The target is a DUF2513 domain-containing protein from Bacillales. Its binding site consists mostly of beta strands and their adjoining loops.

Target sequence: MKRDMEIVRGMLLEFASGEGRTSFNTVIEEDKVYIYHLKIMREAGLIDYKESGYKGGMVLLDIPTLTWFGNDYLDTVANESVWSRTKAGLKEKGFELSGVPFQVLKDYAAFQLKQFMGIE

Starting minibinder, 94 residues: SAFLSAEAQRYVRIVRRFLRRNLLVQYRLEFKEANGGAEPDAADEAEIEEIVEEEIEAFIARLRRAFLADDGGNPSTSEIFKIADRLLREKFDN

Modelled complex:
Amino acid sequence: MKRDMEIVRGMLLEFASGEGRTSFNTVIEEDKVYIYHLKIMREAGLIDYKESGYKGGMVLLDIPTLTWFGNDYLDTVANESVWSRTKAGLKEKGFELSGVPFQVLKDYAAFQLKQFMGIE
Amino acid sequence: SAFLSAEAQRYVRIVRRFLRRNLLVQYRLEFKEANGGAEPDAADEAEIEEIVEEEIEAFIARLRRAFLADDGGNPSTSEIFKIADRLLREKFDN
Repeated sequence: MKRDMEIVRGMLLEFASGEGRTSFNTVIEEDKVYIYHLKIMREAGLIDYKESGYKGGMVLLDIPTLTWFGNDYLDTVANESVWSRTKAGLKEKGFELSGVPFQVLKDYAAFQLKQFMGIE
Repeated sequence: SAFLSAEAQRYVRIVRRFLRRNLLVQYRLEFKEANGGAEPDAADEAEIEEIVEEEIEAFIARLRRAFLADDGGNPSTSEIFKIADRLLREKFDN
């Protein structure tokens, strides 16, 4: 399974609004994809959550919260124009979102944000 | 009846969603195994729903009693998680 940066952005938006899933079944493919992204997002330091796993299932204590770093990243990529320009610019240069190291993606999105704000 | 704290009540709702999602999958799989791989029809689904809701009610009643027995219904976040984890593990891992 490979990380999907559209899913990551969408999940961060969800958690920032106080929404998100807390209950999962590990047989269901949709749930596996969501769980995978929860795990890598916590590993990357974007979110915090506490979970417990059982045979065939997983439950979170609460909706995940964004870390300081997670909020900073979301603030960079939340604007639709900035995100659209980031994707278009990477594609123009021959890169796929999921093939770019996260720090490079973050820096490029920050550049696009600065351009959008006119503070180059 | 006794009162649970807002935090305990919140987690009861999370556990209820978890039970429903996981018990429905479990009962549908058991139906298929017992019926040669056939999917449940509408009447079968209604019966599965009824069984699942009865099981949820019994489990939630047990969970609420455990929370009420701890610190007068006001267990800490850590205690809420520990109590629920013990009961869920008994149900799903045994």

The binder's first helix lies along the target's Thr22 to Ile28 and Gly57 to Asp62 segments, while its third helix gathers around target Tyr54. All structures and outcomes here come from computation, not from measurement. Each mutant of the binder is compared with the baseline, the best design so far, and its mutations are carried forward only if it improves on that baseline.

## Mutant 1

Y11E, N22G and D93N together are predicted to be strongly deleterious. In the baseline, binder Tyr11 rests on target Leu61, Asn22 hydrogen-bonds to target Asn25 and the Phe24 backbone, and Asp93 bonds to the target's Lys55 backbone. The mutant cannot be placed reliably. Glycine removes a bonding side chain and tends to loosen helices, while glutamate is a poor partner for leucine, so either could contribute.

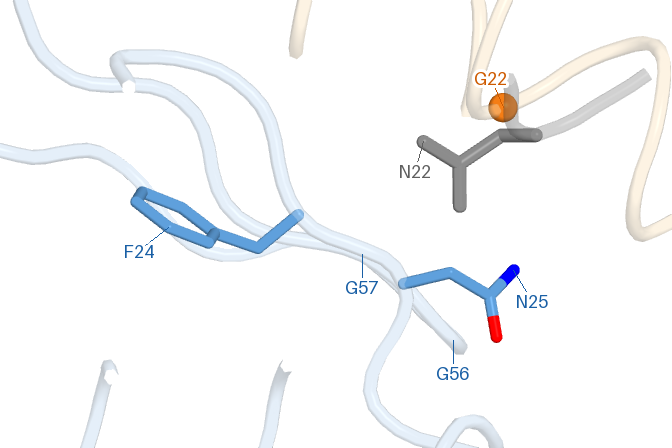
N22G overlaid on the baseline pose near target Phe24 and Asn25, with the old side chain gray, the new residue orange and the target blue. In every panel, a dashed line is a polar contact in that particular model; the discussion ignores those that don't recur across predictions.

## Mutant 2

Combining R17Q, A84L and D85A is also predicted to be highly deleterious. Binder Arg17 and Ala84 only graze the target, but Asp85 hydrogen-bonds to target Ser52 and Tyr54. Alanine cannot accept those bonds, which is a plausible cost, although with no dependable model of the complex the other mutations remain suspects.

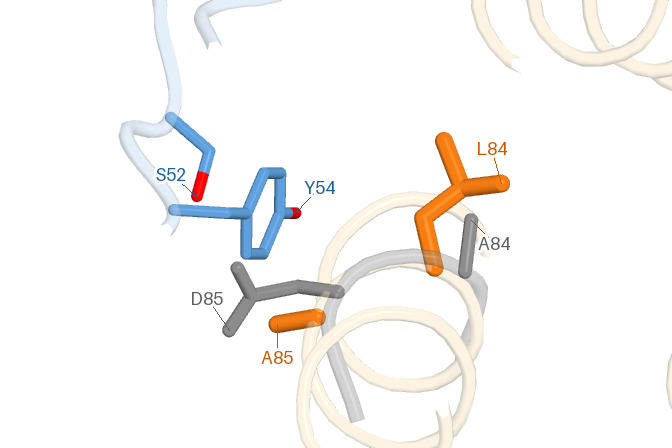
D85A and A84L on the baseline pose, beside target Ser52 and Tyr54.

## Mutant 3

V25I alone is predicted to be strongly deleterious. Isoleucine touches target Asn25 and Ile28 just as valine does. Elsewhere, however, binder Phe18 loses its backbone hydrogen bond to target Ser23, and binder Asp85 stops packing against target Tyr54. The added carbon may shift how the whole binder sits.

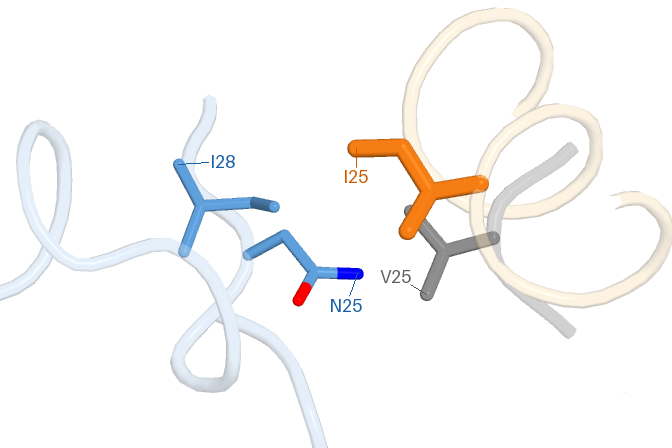
V25I beside target Asn25 and Ile28.

## Mutant 4

The prediction for R10Q, Y11R and L88E is severely deleterious, and no convincing binding mode emerges. Glutamine cannot keep binder Arg10's salt bridge to target Asp62. The other mutations put charges where the binder meets target Leu61 and Tyr54, surfaces that probably prefer nonpolar partners.

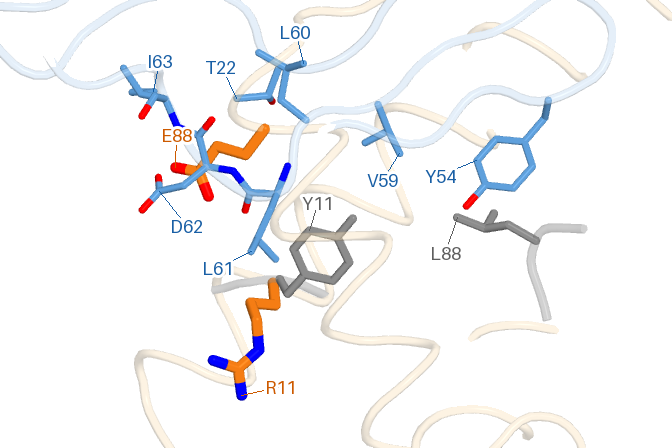
Y11R and L88E on the baseline pose, with target Tyr54, Leu61 and Asp62.

## Mutant 5

R21Y is predicted to be deleterious. Binder Arg21 forms a salt bridge with target Asp31 and lies against Phe24, but sits near the like charge of the target's own Arg21. Tyrosine removes that repulsion and contacts target Ser23 as well, while reducing the salt bridge to a hydrogen bond. Binder Asp85 also lets go of target Tyr54. New packing elsewhere, on target Val27 and Tyr54, apparently does not compensate.

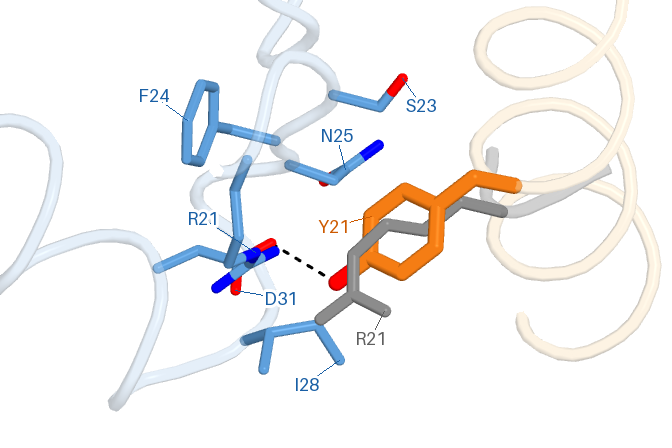
R21Y among target Arg21, Ser23, Phe24 and Asp31.

## Mutant 6

F81Y is predicted to be beneficial and becomes part of the baseline. In the third helix, binder Phe81 lies against target Lys50, Glu51, Ser52 and Leu61, whereas tyrosine keeps only Leu61. These contacts do not explain the gain, though a hydroxyl might suit a ring at the polar edge of an interface.

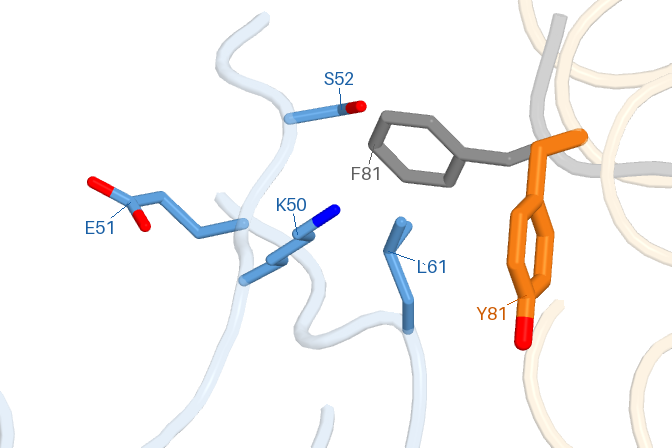
F81Y near target Lys50, Glu51, Ser52 and Leu61.

## Mutant 7

On the new baseline, R10P, R21Y and L88R are predicted to be strongly deleterious, leaving the binder's placement uncertain. The arginines that pair with target Asp62 and Asp31 are both gone, and a charge replaces the leucine against target Tyr54. Proline, lacking a backbone amide hydrogen, may also distort the first helix.

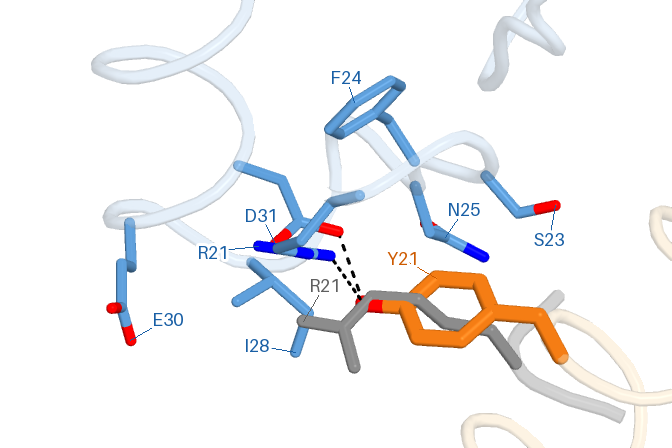
R21Y with target Arg21, Phe24, Glu30 and Asp31.

## Mutant 8

V25I, now alongside Tyr81, is again predicted to be highly deleterious. Its own contacts are unchanged, and binder Asp85 gains a bond to target Ser52. Yet binder Ile14 and Phe18 lose their backbone hydrogen bonds to target Ser23, and Ile14 leaves target Thr22. As before, the cost seems to arise away from the mutation.

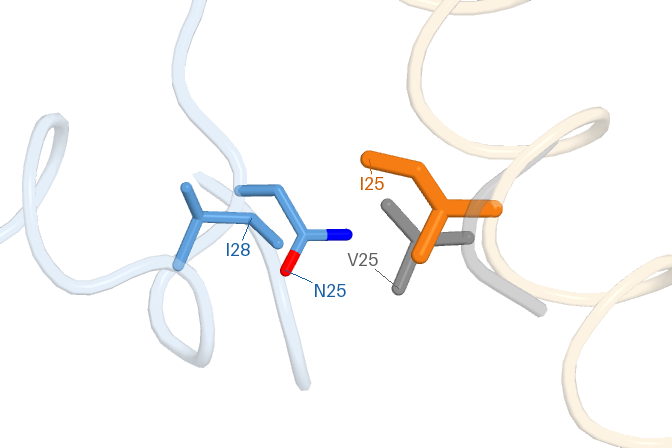
V25I next to target Asn25 and Ile28.

## Mutant 9

F18L, N22R and D93T are predicted to have a large deleterious effect. Binder Phe18 normally nestles among target Ser23, Tyr54, Gly57, Met58 and Val59, a space leucine probably fills less well. Arginine may also be too long to reproduce binder Asn22's hydrogen bonds. There is no trustworthy mutant complex in which to check either idea.

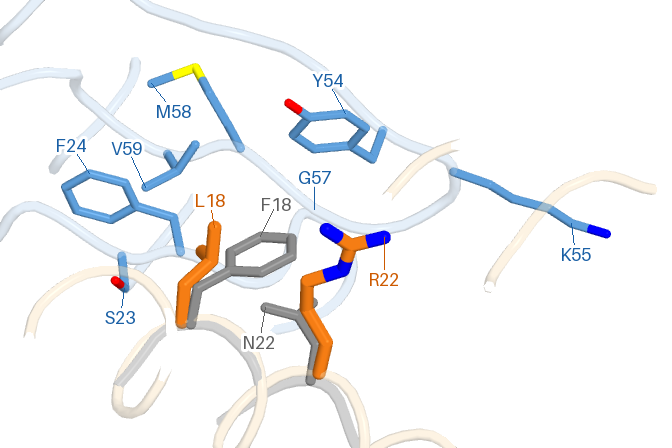
F18L and N22R on the baseline pose, near target Phe24, Tyr54 and Val59.

## Mutant 10

Together, I14Q, N22Q and L88F are predicted to be strongly deleterious, with no well-defined docking. The binder's nonpolar contact with target Thr22 turns polar, the amide that bonds to target Asn25 gains a longer tether, and a bulkier group faces target Tyr54. Even substitutions within a chemical class may spoil a fit, but their effects cannot be separated here.

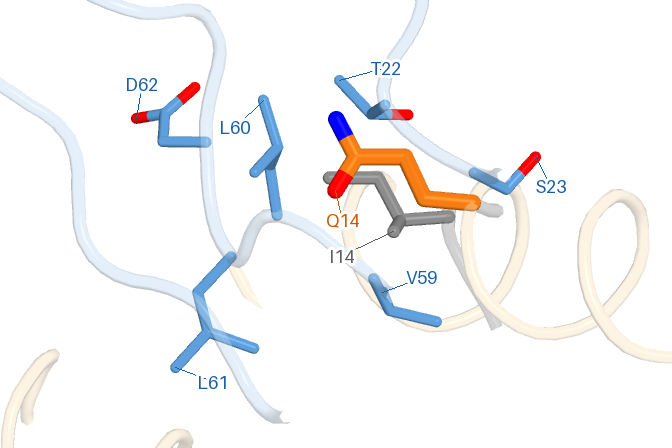
I14Q near target Thr22, Ser23 and Val59.

## Mutant 11

I14A, V25A and D85N are predicted to be severely deleterious, and the modelled arrangement is unreliable. The alanines shorten binder side chains that reach target Thr22, Asn25 and Ile28, potentially leaving gaps. Asparagine removes the charge from a hydrogen-bond partner of target Tyr54.

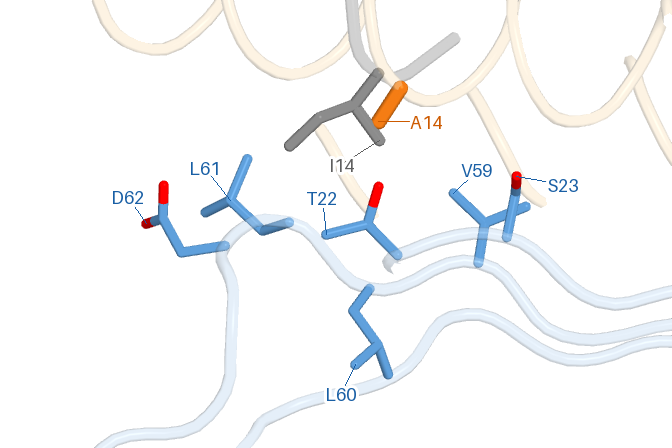
I14A near target Thr22, Ser23 and Leu60.

## Mutant 12

I14V, R17N and F18Y are predicted to be neutral, so the baseline stands. Binder Tyr18 preserves phenylalanine's contacts, Val14 makes only glancing ones, and Asn17 skims target Ser23 as arginine does. Retaining an aromatic ring at position 18 may be why this combination is tolerated.

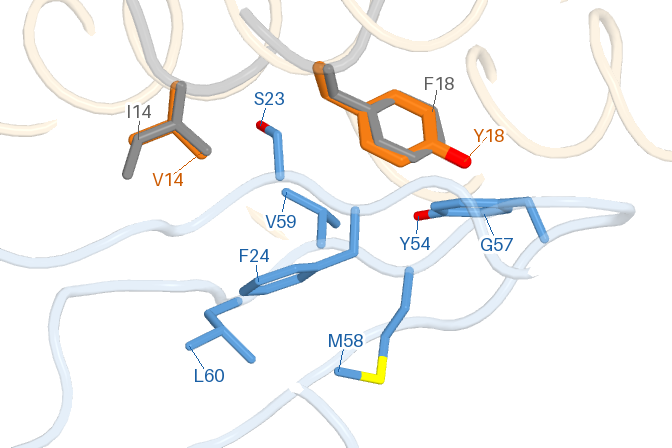
F18Y and I14V with target Ser23, Tyr54, Met58 and Val59.

## Mutant 13

The set D85N, L88I and D93I is predicted to be highly deleterious and yields no credible complex. All three alter the binder's hold on target Tyr54 and Lys55. Isoleucine cannot replace Asp93's side-chain bond to the target backbone, and its branching near the main chain could change the packing at binder position 88.

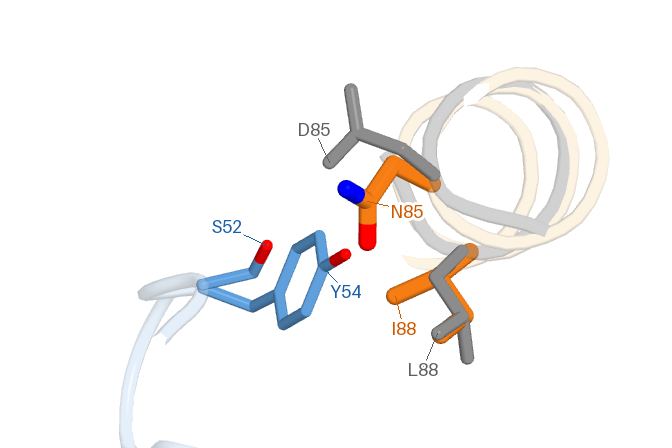
D85N and L88I on the baseline pose, beside target Ser52 and Tyr54.

## Mutant 14

F92H is predicted to be strongly deleterious. Locally it looks attractive: where phenylalanine only brushes target Tyr54 and Lys55, histidine presses against them and bonds to the Lys55 backbone. Other contacts appear too, but binder Arg10 loses its bond to the target's Leu61 backbone and its packing on Asp62, while binder Ile14 leaves target Thr22. Gains at one end of the interface seem to come at the other's expense.

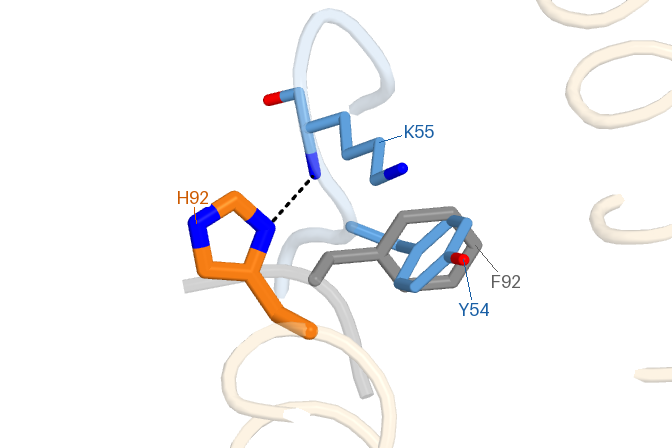
F92H near target Tyr54 and Lys55, with the old binder overlaid on the new pose.

## Mutant 15

For A84R, the predicted effect is again strongly deleterious. Alanine has no persistent contact, whereas arginine bonds to target Ser52 and lies on Leu61. Despite further hydrogen bonds from binder Tyr11 and Asp85, the same Arg10 and Ile14 contacts disappear as with F92H. The repeated pattern suggests that this part of the first helix matters.

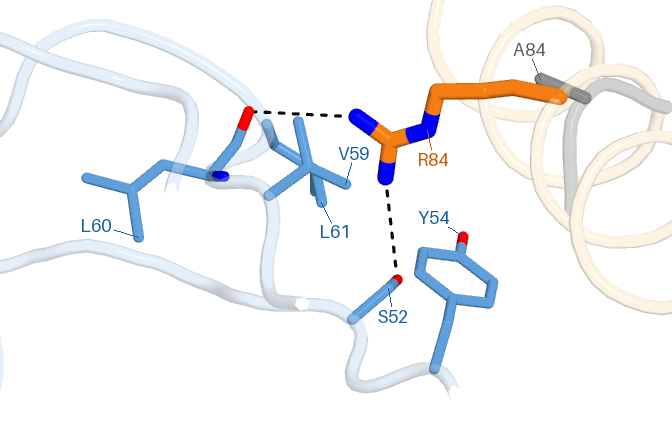
A84R near target Ser52, Tyr54 and Leu61.

## Mutant 16

R21Y, V25I and T77R together are predicted to be beneficial, and all three enter the baseline. Binder Tyr21 replaces the salt bridge and nearby repulsion with hydrogen bonds to target Asp31 and Arg21, and spreads over target Ser23, Phe24 and Asn25. Binder Ile25 keeps valine's partners and Phe92 settles onto target Tyr54, although Ile14 loses its bond to target Ser23.

Both R21Y and V25I are predicted to be deleterious alone, so context evidently matters. They may accommodate each other, or binder Arg77 may act indirectly, since it makes no lasting target contact. No mutant isolates the cause.

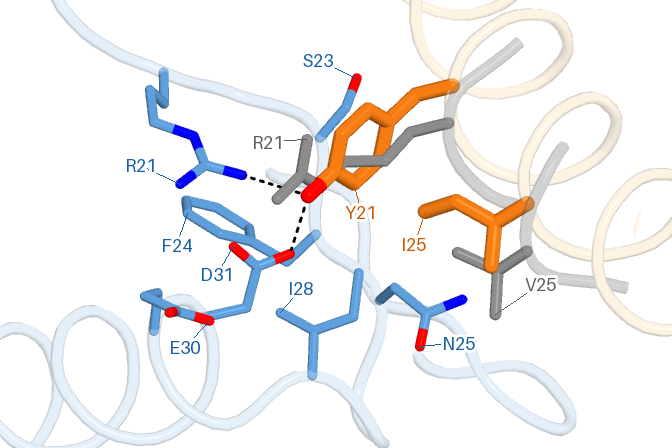
R21Y and V25I among target Arg21, Phe24, Asn25, Ile28 and Asp31.

## Mutant 17

Y11F, I25V and Y81W are predicted to be highly deleterious. Binder Trp81 reaches target Ser52 and Val59 as well as Leu61, but Phe11 has little contact with target Leu61, and Arg10 no longer packs against target Asp62. Binder Val25 keeps the same neighbours. A loosened first helix is again plausible, though no single mutation can be blamed.

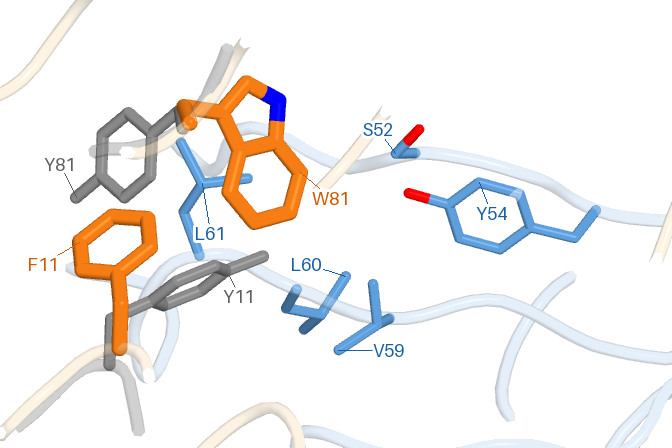
Y81W and Y11F near target Ser52, Val59 and Leu61.

## What the target wants

The best design is mutant 16, which carries R21Y, V25I, T77R and F81Y and is predicted to be far better than the start.

Final sequence: SAFLSAEAQRYVRIVRRFLRYNLLIQYRLEFKEANGGAEPDAADEAEIEEIVEEEIEAFIARLRRAFLADDGGNPSRSEIYKIADRLLREKFDN

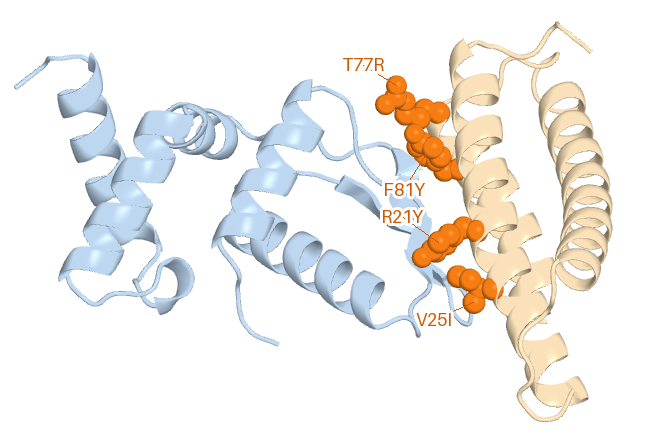
The final complex, with the target pale blue, the binder pale orange and side chains that differ from the start as orange spheres.

In the binder's first helix, the predictions favor an aromatic ring at position 18, against target Tyr54 and Gly57 to Val59, and a short amide at 22 to bond with target Phe24 and Asn25. They also favor keeping Arg10 and Tyr11 against target Asp62 and Leu61. Much of this evidence comes from combined mutations, so individual requirements remain inferences. Binder Tyr21, bridging target Arg21 and Asp31, is favored in the company of Ile25 and Arg77.

In the third helix, the predictions favor tyrosine at 81 beside target Leu61. They also favor surrounding target Tyr54 with nonpolar Leu88 and Phe92, while binder Asp85, Arg89 and Asp93 hydrogen-bond to that tyrosine or the adjacent backbone.

They disfavor combinations that put glycine or proline in the first helix, charge its nonpolar contacts or strip away hydrogen-bonding side chains. They also disfavor new local contacts that come with a weaker hold by binder Arg10 and Ile14, which is why each mutation needs to be judged across the whole interface.